Biochemist: Which surface of the target does this nanobody cover?

Structural biologist: The target is a bacterial cupin, and the binder's CDR3 loop lies across a short helix, several strands and neighboring loops. We have no binding measurements; every structure and outcome here is computed.

Biochemist: I'll number each chain sequentially, without an antibody scheme.

The target: MSREAGPFHLDSTYFRLRPDASAQPLPVGESFWQELSSGALGDFHNEYLVTTHSFSENWPMWEMHPNGDEIVVLLSGSVDFILEKKTGNRVMPLRDCGGWVLVPSGMWHTAKVNAPSTMLFITAGEGTQHRQVDL

The starting binder: QVQLQESGGGLVQSGGSLRLSCAASRNSSGLDAMGWYRQAPGNQRELVASISEDGDTYYVDSVKGRFTISRDIAENTVYLQMNSLNPEDTAVYYCKGEKYVLKISLEYWGKGTQVTVSS

Folding the sequences together gives this model.
């Protein structure tokens, strides 16, 4: 069957971006995150996952992607996106739809959520690590 | 799919001890945190103790000094040692596991095990 072109919606379909530059739609059902966590969707080696998430509270964790970059796009709301740096954390305010940041591979990051916000993520997520934000 | 199985509940006299265990299914290795909650009849489920993958622990004030949470990462199991039990500790105790997947926190709950402390 030919690859379906859509239309798609960010609430119900994510995308897997493969190393050969092809894009695969991923239906987002009730078990999507469990399937991703268990490896049932594969290991995403050298691949990007395009997702969306909404937040109303500060992120409880620092996150780091050791095997590639992440692009984060604000679709709505207001956040302070924070990169951990030895010389002092870099705070990047995102206030307008279409504001975006690049998170380099290996960079610990988190967010303060100033209002209910929705963001789009393009993530090289293989091997992602988490660490609790100090209270 | 992660599945959690509690054991070790039962009836005990005031002042006694119980040890709860919660085993996670083998394909659930790498949970970021595990913990124990309890729910007495008519009350909301409340946190009792938690332990992170790094071994950091938290206890609600009413159990500090009496309860100890520990984790065997190799066996994917969390334990709750409950000493100096009193009737106020009577509840169904639930095991909770957490796994962070990118920006999402997945929560897993056991079916619960009854702890009854007689006066």
């Amino acid at each position: 069957m030919s690859r379906e072109a859509g239309p798609f919606h960010l609430d119900s379909t994510y995308f897997r971006l493969r190393p050969d530059a092809s894009a695969q739609p991923l239906p987002v059902g009730e078990s999507f995150w469990q399937e991703l966590s268990s490896g049932a969707l594969g290991d995403f080696h050298n691949e990007y996952l395009v997702t969306t998430h909404s937040f109303s509270e500060n992120w409880p964790m620092w996150e780091m992607h050791p095997n590639g970059d992440e692009i984060v796009v604000l679709l709505s709301g207001s956040v302070d996106f924070i990169l951990e740096k030895k010389t002092g954390n870099r705070v990047m305010p995102l206030r307008d739809c279409g504001g975006w940041v690049l998170v380099p591979s290996g960079m610990w990051h988190t967010a303060k959520v100033n209002a209910p916000s929705t963001m789009l993520f393009i993530t090289a997520g293989e091997g992602t690590q988490h660490r609790q934000v100090d209270l | 799919q992660v599945q959690l199985q509690e054991s070790g509940g039962g009836l005990v006299q005031s002042g006694g001890s119980l040890r709860l265990s919660c085993a996670a299914s083998r394909n659930s290795s790498g949970l970021d945190a595990m913990g124990w909650y309890r729910q007495a009849p008519g009350n909301q489920r409340e946190l009792v103790a938690s332990i992170s993958e790094d071994g950091d622990t938290y206890y609600v004030d009413s159990v500090k000094g009496r309860f100890t949470i520990s984790r065997d990462i190799a066996e994917n199991t969390v334990y709750l040692q409950m000493n100096s039990l009193n009737p106020e500790d009577t509840a169904v105790y639930y095991c909770k596991g957490e796994k962070y997947v990118l920006k999402i926190s997945l929560e897993y709950w056991g079916k619960g095990t009854q702890v009854t402390v007689s006066s």

Take K to R at position 99 and L to T at 102. K99 grazes target S37; L102 rests against W33 and T128, its backbone hydrogen-bonding to H130. Does this variant enhance binding?

Structural biologist: No, predicted binding drops, and no reliable pose emerges. Threonine may cover W33 poorly, though either swap could be responsible.

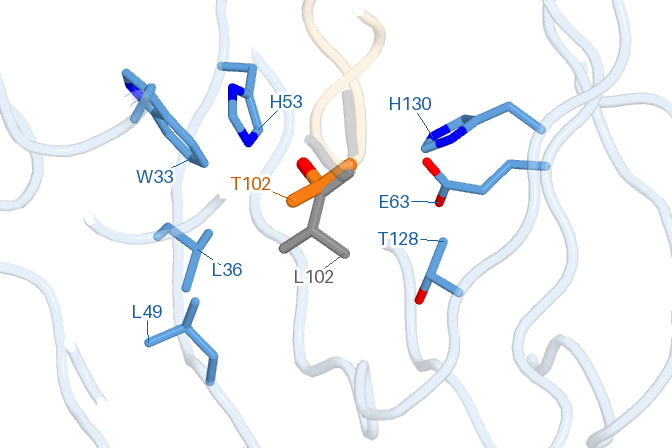
L to T at 102 near target W33, T128 and H130, with old side chains gray, new ones orange and target residues blue. These views use one predicted model apiece and draw its polar contacts as dashes; the text counts only contacts that most of the models share.

Biochemist: Would L to T at 106 and Y to R at 108 be a step backward? L106 contacts target W33 and Q34; Y108 just brushes Q34.

Structural biologist: Yes, modelled binding worsens. The pose is uncertain, but lost hydrophobic contact with W33 is plausible.

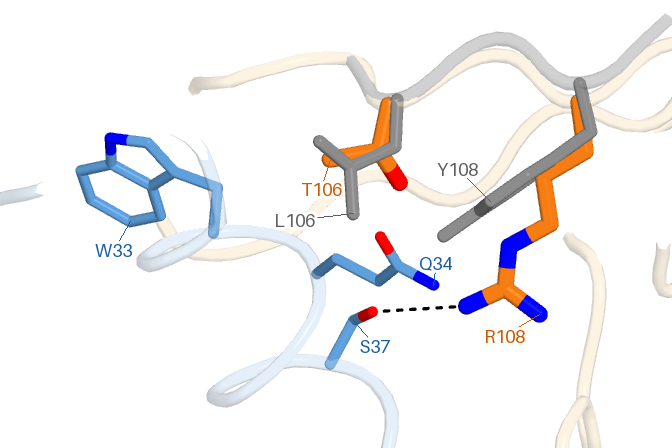
The swaps at 106 and 108 beside target W33 and Q34.

Biochemist: Consider L to S at 102, K to F at 103 and L to T at 106. Both leucines touch target W33; K103 lies against H53, F55, W59 and F121, salt-bridging E63 and E70. Gain or loss?

Structural biologist: A large predicted loss, without a trustworthy pose. Phenylalanine cannot pair with those glutamates, and both leucine replacements are small and polar.

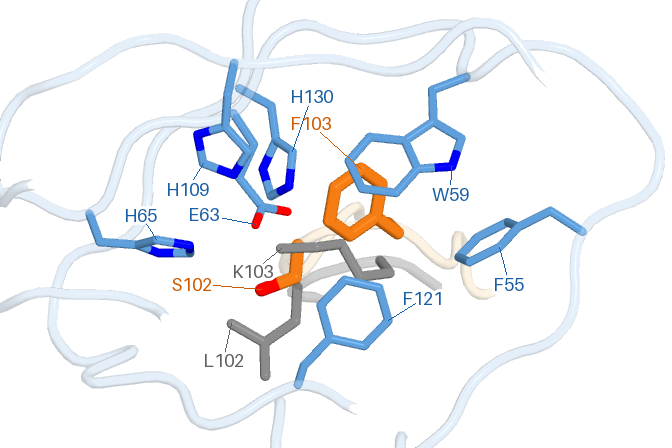
The swaps at 102 and 103, overlaid on the earlier pose, near target F55, W59 and E63.

Biochemist: What happens to affinity with Y to S at 100 and L to F at 102? Y100 sits against target M61 and H130, L102 against W33 and T128.

Structural biologist: Predicted affinity falls sharply, leaving placement unclear. Serine gives up a broad ring, and phenylalanine may not fit leucine's space.

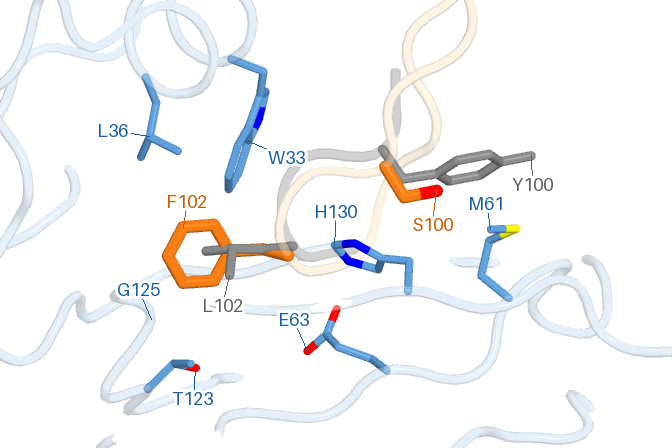
The swaps at 100 and 102 near target W33, M61 and H130.

Biochemist: In which direction do L to Q at 102, I to H at 104 and L to Y at 106 push binding? All three originals touch target W33, and I104 also meets H53.

Structural biologist: Downward, in the prediction. No pose is dependable, but polar groups may suit the tryptophan's surroundings poorly.

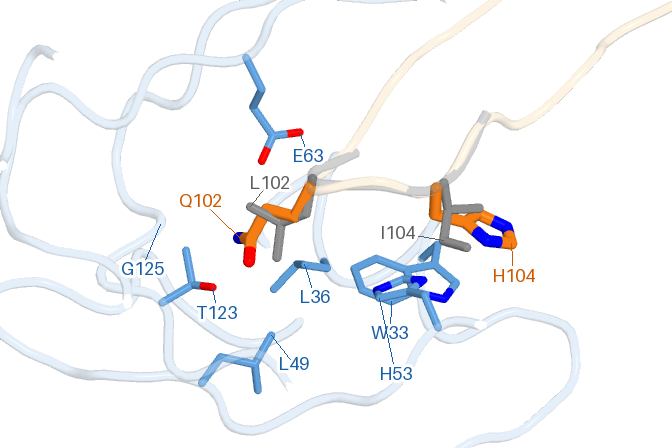
The swaps at 102 and 104 around target W33 and H53.

Biochemist: Would L to I at 102, I to Q at 104 and Y to H at 108 compromise the hold? The first two originals contact target W33; Y108 skims Q34.

Structural biologist: Yes, a weaker hold is expected, with no settled pose. Altered branching or glutamine's polarity could disturb the packing.

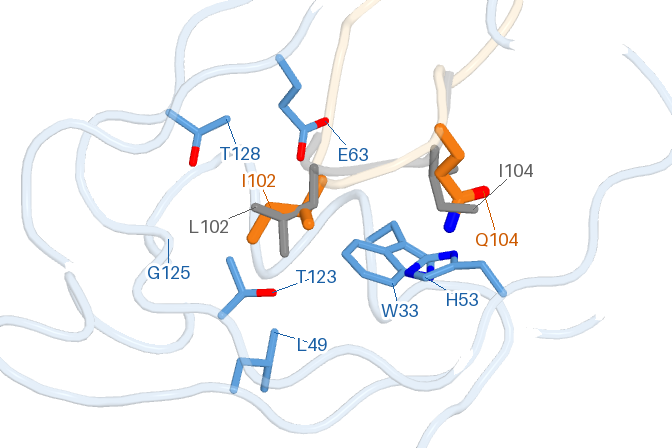
The swaps at 102 and 104 near target W33, H53 and T128.

Biochemist: Do D to R at 56, in CDR2, and S to V at 105 enhance binding? Neither original makes lasting target contact.

Structural biologist: Yes, predicted binding improves, making this the current lead. R56 salt-bridges target D134 and hydrogen-bonds to Q132's backbone, while V105 meets P60. Binder S52 and Y100 also engage Q132, though K103 leaves H53. Complementary charge and added hydrophobic contact could both contribute.

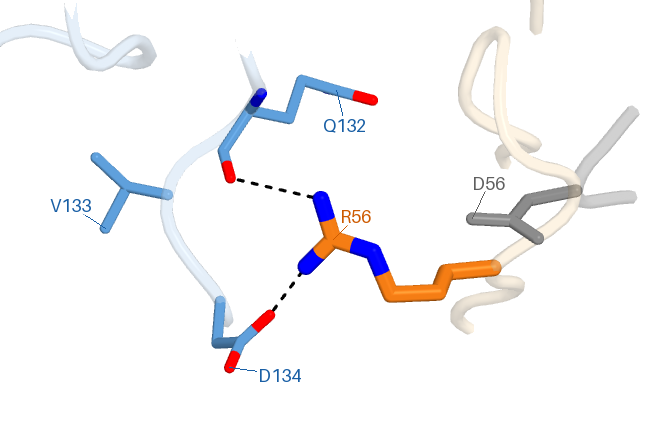
D to R at 56 beside target Q132, V133 and D134.

Biochemist: Would A to D at 33, Y to Q at 100 and L to A at 106 be a step backward? Binder A33 grazes target Q132, Y100 contacts M61, H130 and Q132, and L106 touches W33 and Q34.

Structural biologist: Yes, a long way backward in the prediction, with no credible pose. Removing the ring and shortening the leucine probably sacrifices packing.

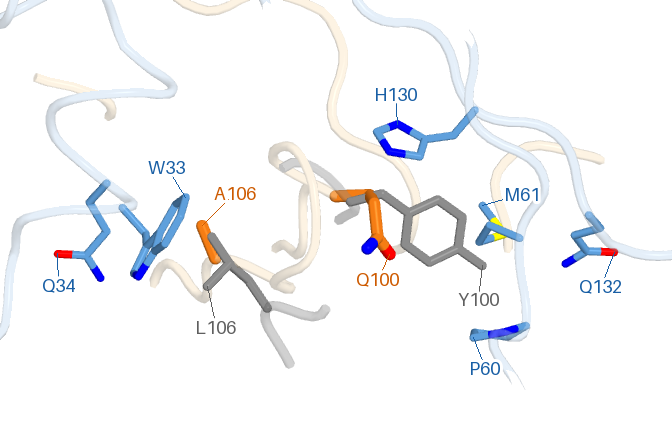
The swaps at 100 and 106 near target W33, M61 and H130.

Biochemist: From those same contacts, are Y to W at 100 and L to M at 106 a gain or a loss?

Structural biologist: Neither, computationally, so the current lead stays. W100 adds target P60 but loses the Q132 hydrogen bond; M106 keeps leucine's partners. Preserving aromatic and hydrophobic character apparently suffices.

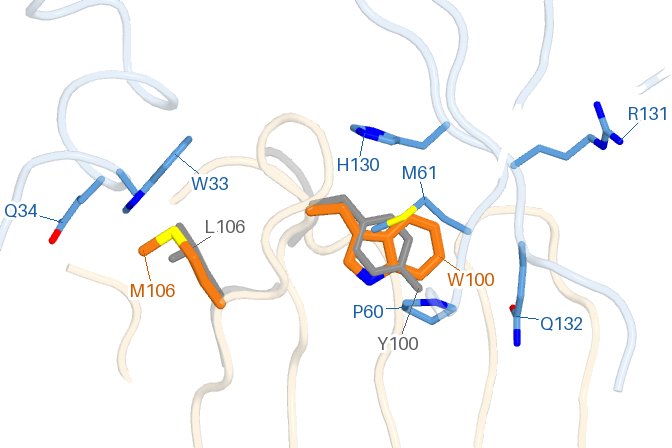
The swaps at 100 and 106 near target W33, P60 and Q132.

Biochemist: What happens to affinity with S to T at 52, Y to N at 100 and V to Y at 101? S52 and Y100 hydrogen-bond to target Q132; V101 nestles against W33, L36 and S37.

Structural biologist: Predicted affinity plunges, and the pose is unresolved. Asparagine lacks the ring, and tyrosine may crowd that helix.

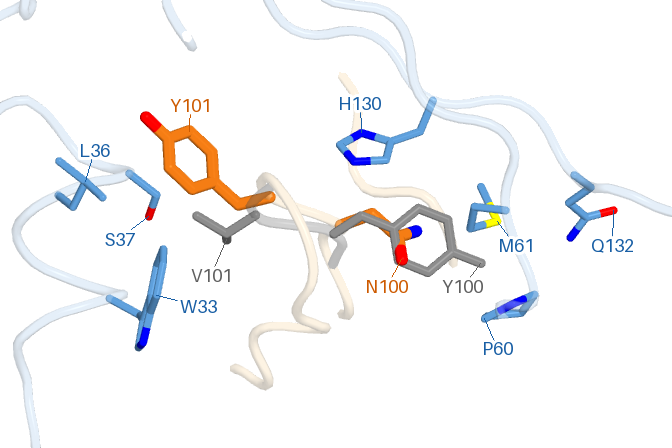
The swaps at 100 and 101 near target W33, L36 and M61.

Biochemist: Which way do V to H at 101 and L to V at 102 push binding? Both originals touch target W33.

Structural biologist: Steeply downward, as modelled, without a convincing pose. Histidine may be too bulky or polar, and valine too short.

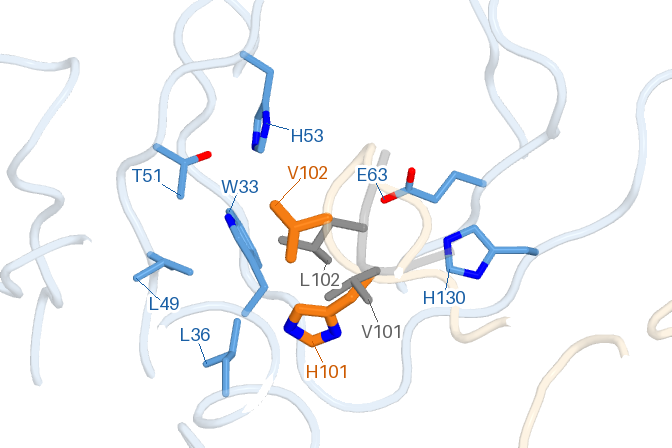
The swaps at 101 and 102 near target W33 and L36.

Biochemist: Would K to H at 99 and K to R at 103 compromise the hold? K99 brushes target S37; K103 pairs with E63 and E70 among aromatic rings.

Structural biologist: Unlikely; the predicted hold tightens, and this becomes the current lead. H99 hydrogen-bonds to S37. R103 keeps both salt bridges and adds a hydrogen bond to T123, presumably through its longer reach. Either swap could account for the gain.

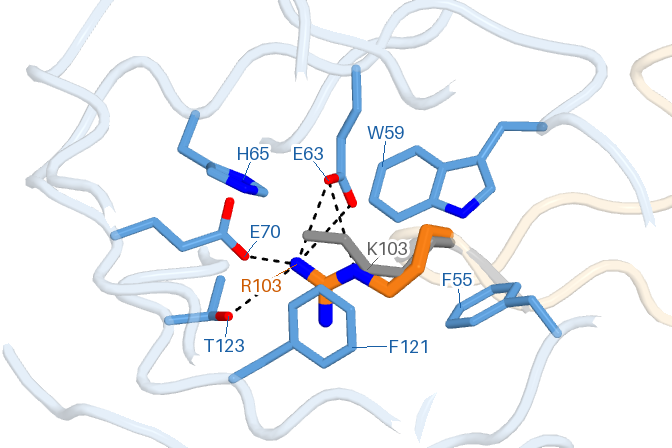
K to R at 103 among target W59, E63, E70 and T123.

Biochemist: In CDR1, do S to P at 29, D to N at 32 and A to V at 33 enhance binding? S29 has no stable contact, D32 grazes target H130, and A33 grazes Q132.

Structural biologist: Yes, computed binding improves, and all three enter the current lead. P29 stays clear of the target and the others remain marginal, so contacts don't explain it.

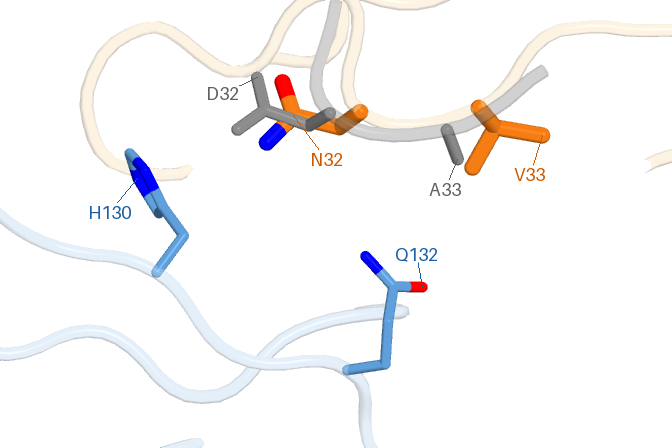
The swaps at 32 and 33 near target H130 and Q132.

Biochemist: Would N to S at 32, L to I at 102 and L to Y at 106 be a step backward? N32 skims target H130 and Q132; the leucines retain their original contacts.

Structural biologist: Yes, predicted binding worsens greatly. S32 loses contact and I102 loses T128, although Y106 hydrogen-bonds to Q34. Elsewhere some contacts form, but binder V101 stops packing against target L36, and R103 against E63, suggesting a less snug loop.

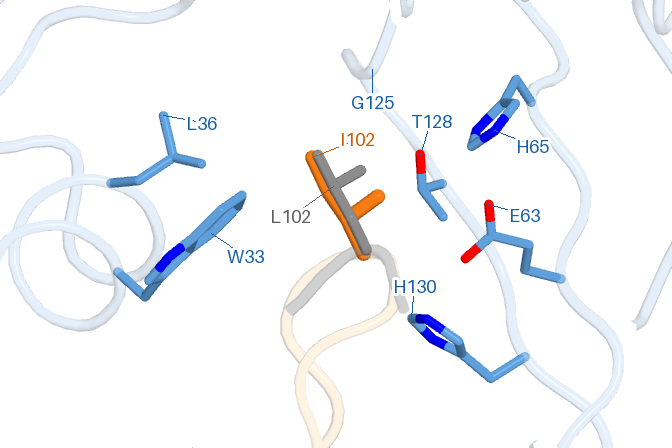
L to I at 102 near target W33, T128 and H130.

Biochemist: Are Y to F at 100, L to T at 102 and I to F at 104 a gain or a loss? Y100 hydrogen-bonds to target Q132, L102 touches W33 and T128, and I104 meets W33 and H53.

Structural biologist: A predicted loss. F104 keeps its partners, but F100 loses the hydrogen bond and T102 retains only its backbone bond to H130. Since the tryptophan variant tolerated losing that Q132 bond, lost leucine packing seems the likelier cause.

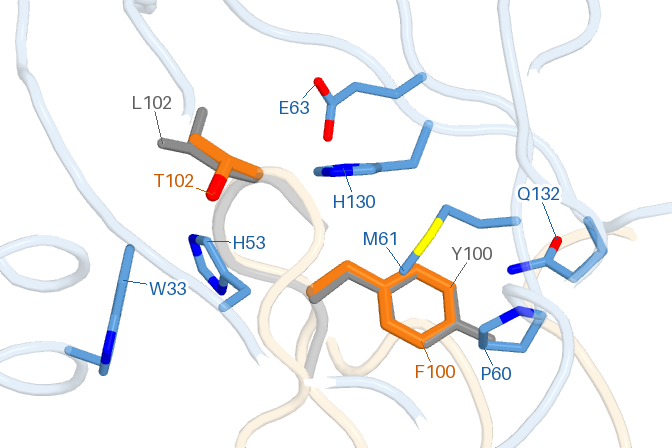
The swaps at 100 and 102 near target W33, H130 and Q132.

Biochemist: Which design is best overall?

Structural biologist: The one carrying P29, N32, V33, R56, H99, R103 and V105. It is predicted to bind far better than the start, with moderate confidence in its interface.

Its sequence: QVQLQESGGGLVQSGGSLRLSCAASRNSPGLNVMGWYRQAPGNQRELVASISEDGRTYYVDSVKGRFTISRDIAENTVYLQMNSLNPEDTAVYYCKGEHYVLRIVLEYWGKGTQVTVSS

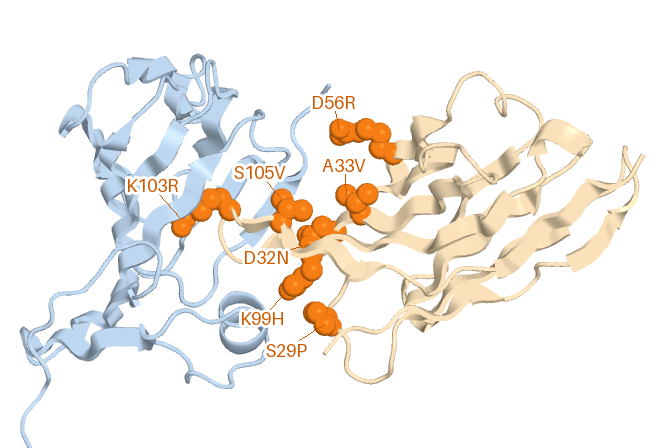
The final complex, target pale blue and binder pale orange, with changed side chains as orange spheres.

Biochemist: What does this target want?

Structural biologist: The predictions favor hydrophobic binder residues around target W33: valine at 101, leucine at 102, isoleucine at 104, and leucine or methionine at 106. They favor a large aromatic at 100 against M61 and H130, and a positive charge at 103 for E63 and E70. R56 facing D134, H99 facing S37 and V105 against P60 look useful, though none was tested alone. Avoid small polar residues at 100 or around W33, bulk at 101, and losing the charge at 103. Every variant replacing L102 fared worse in the predictions, although always alongside other swaps.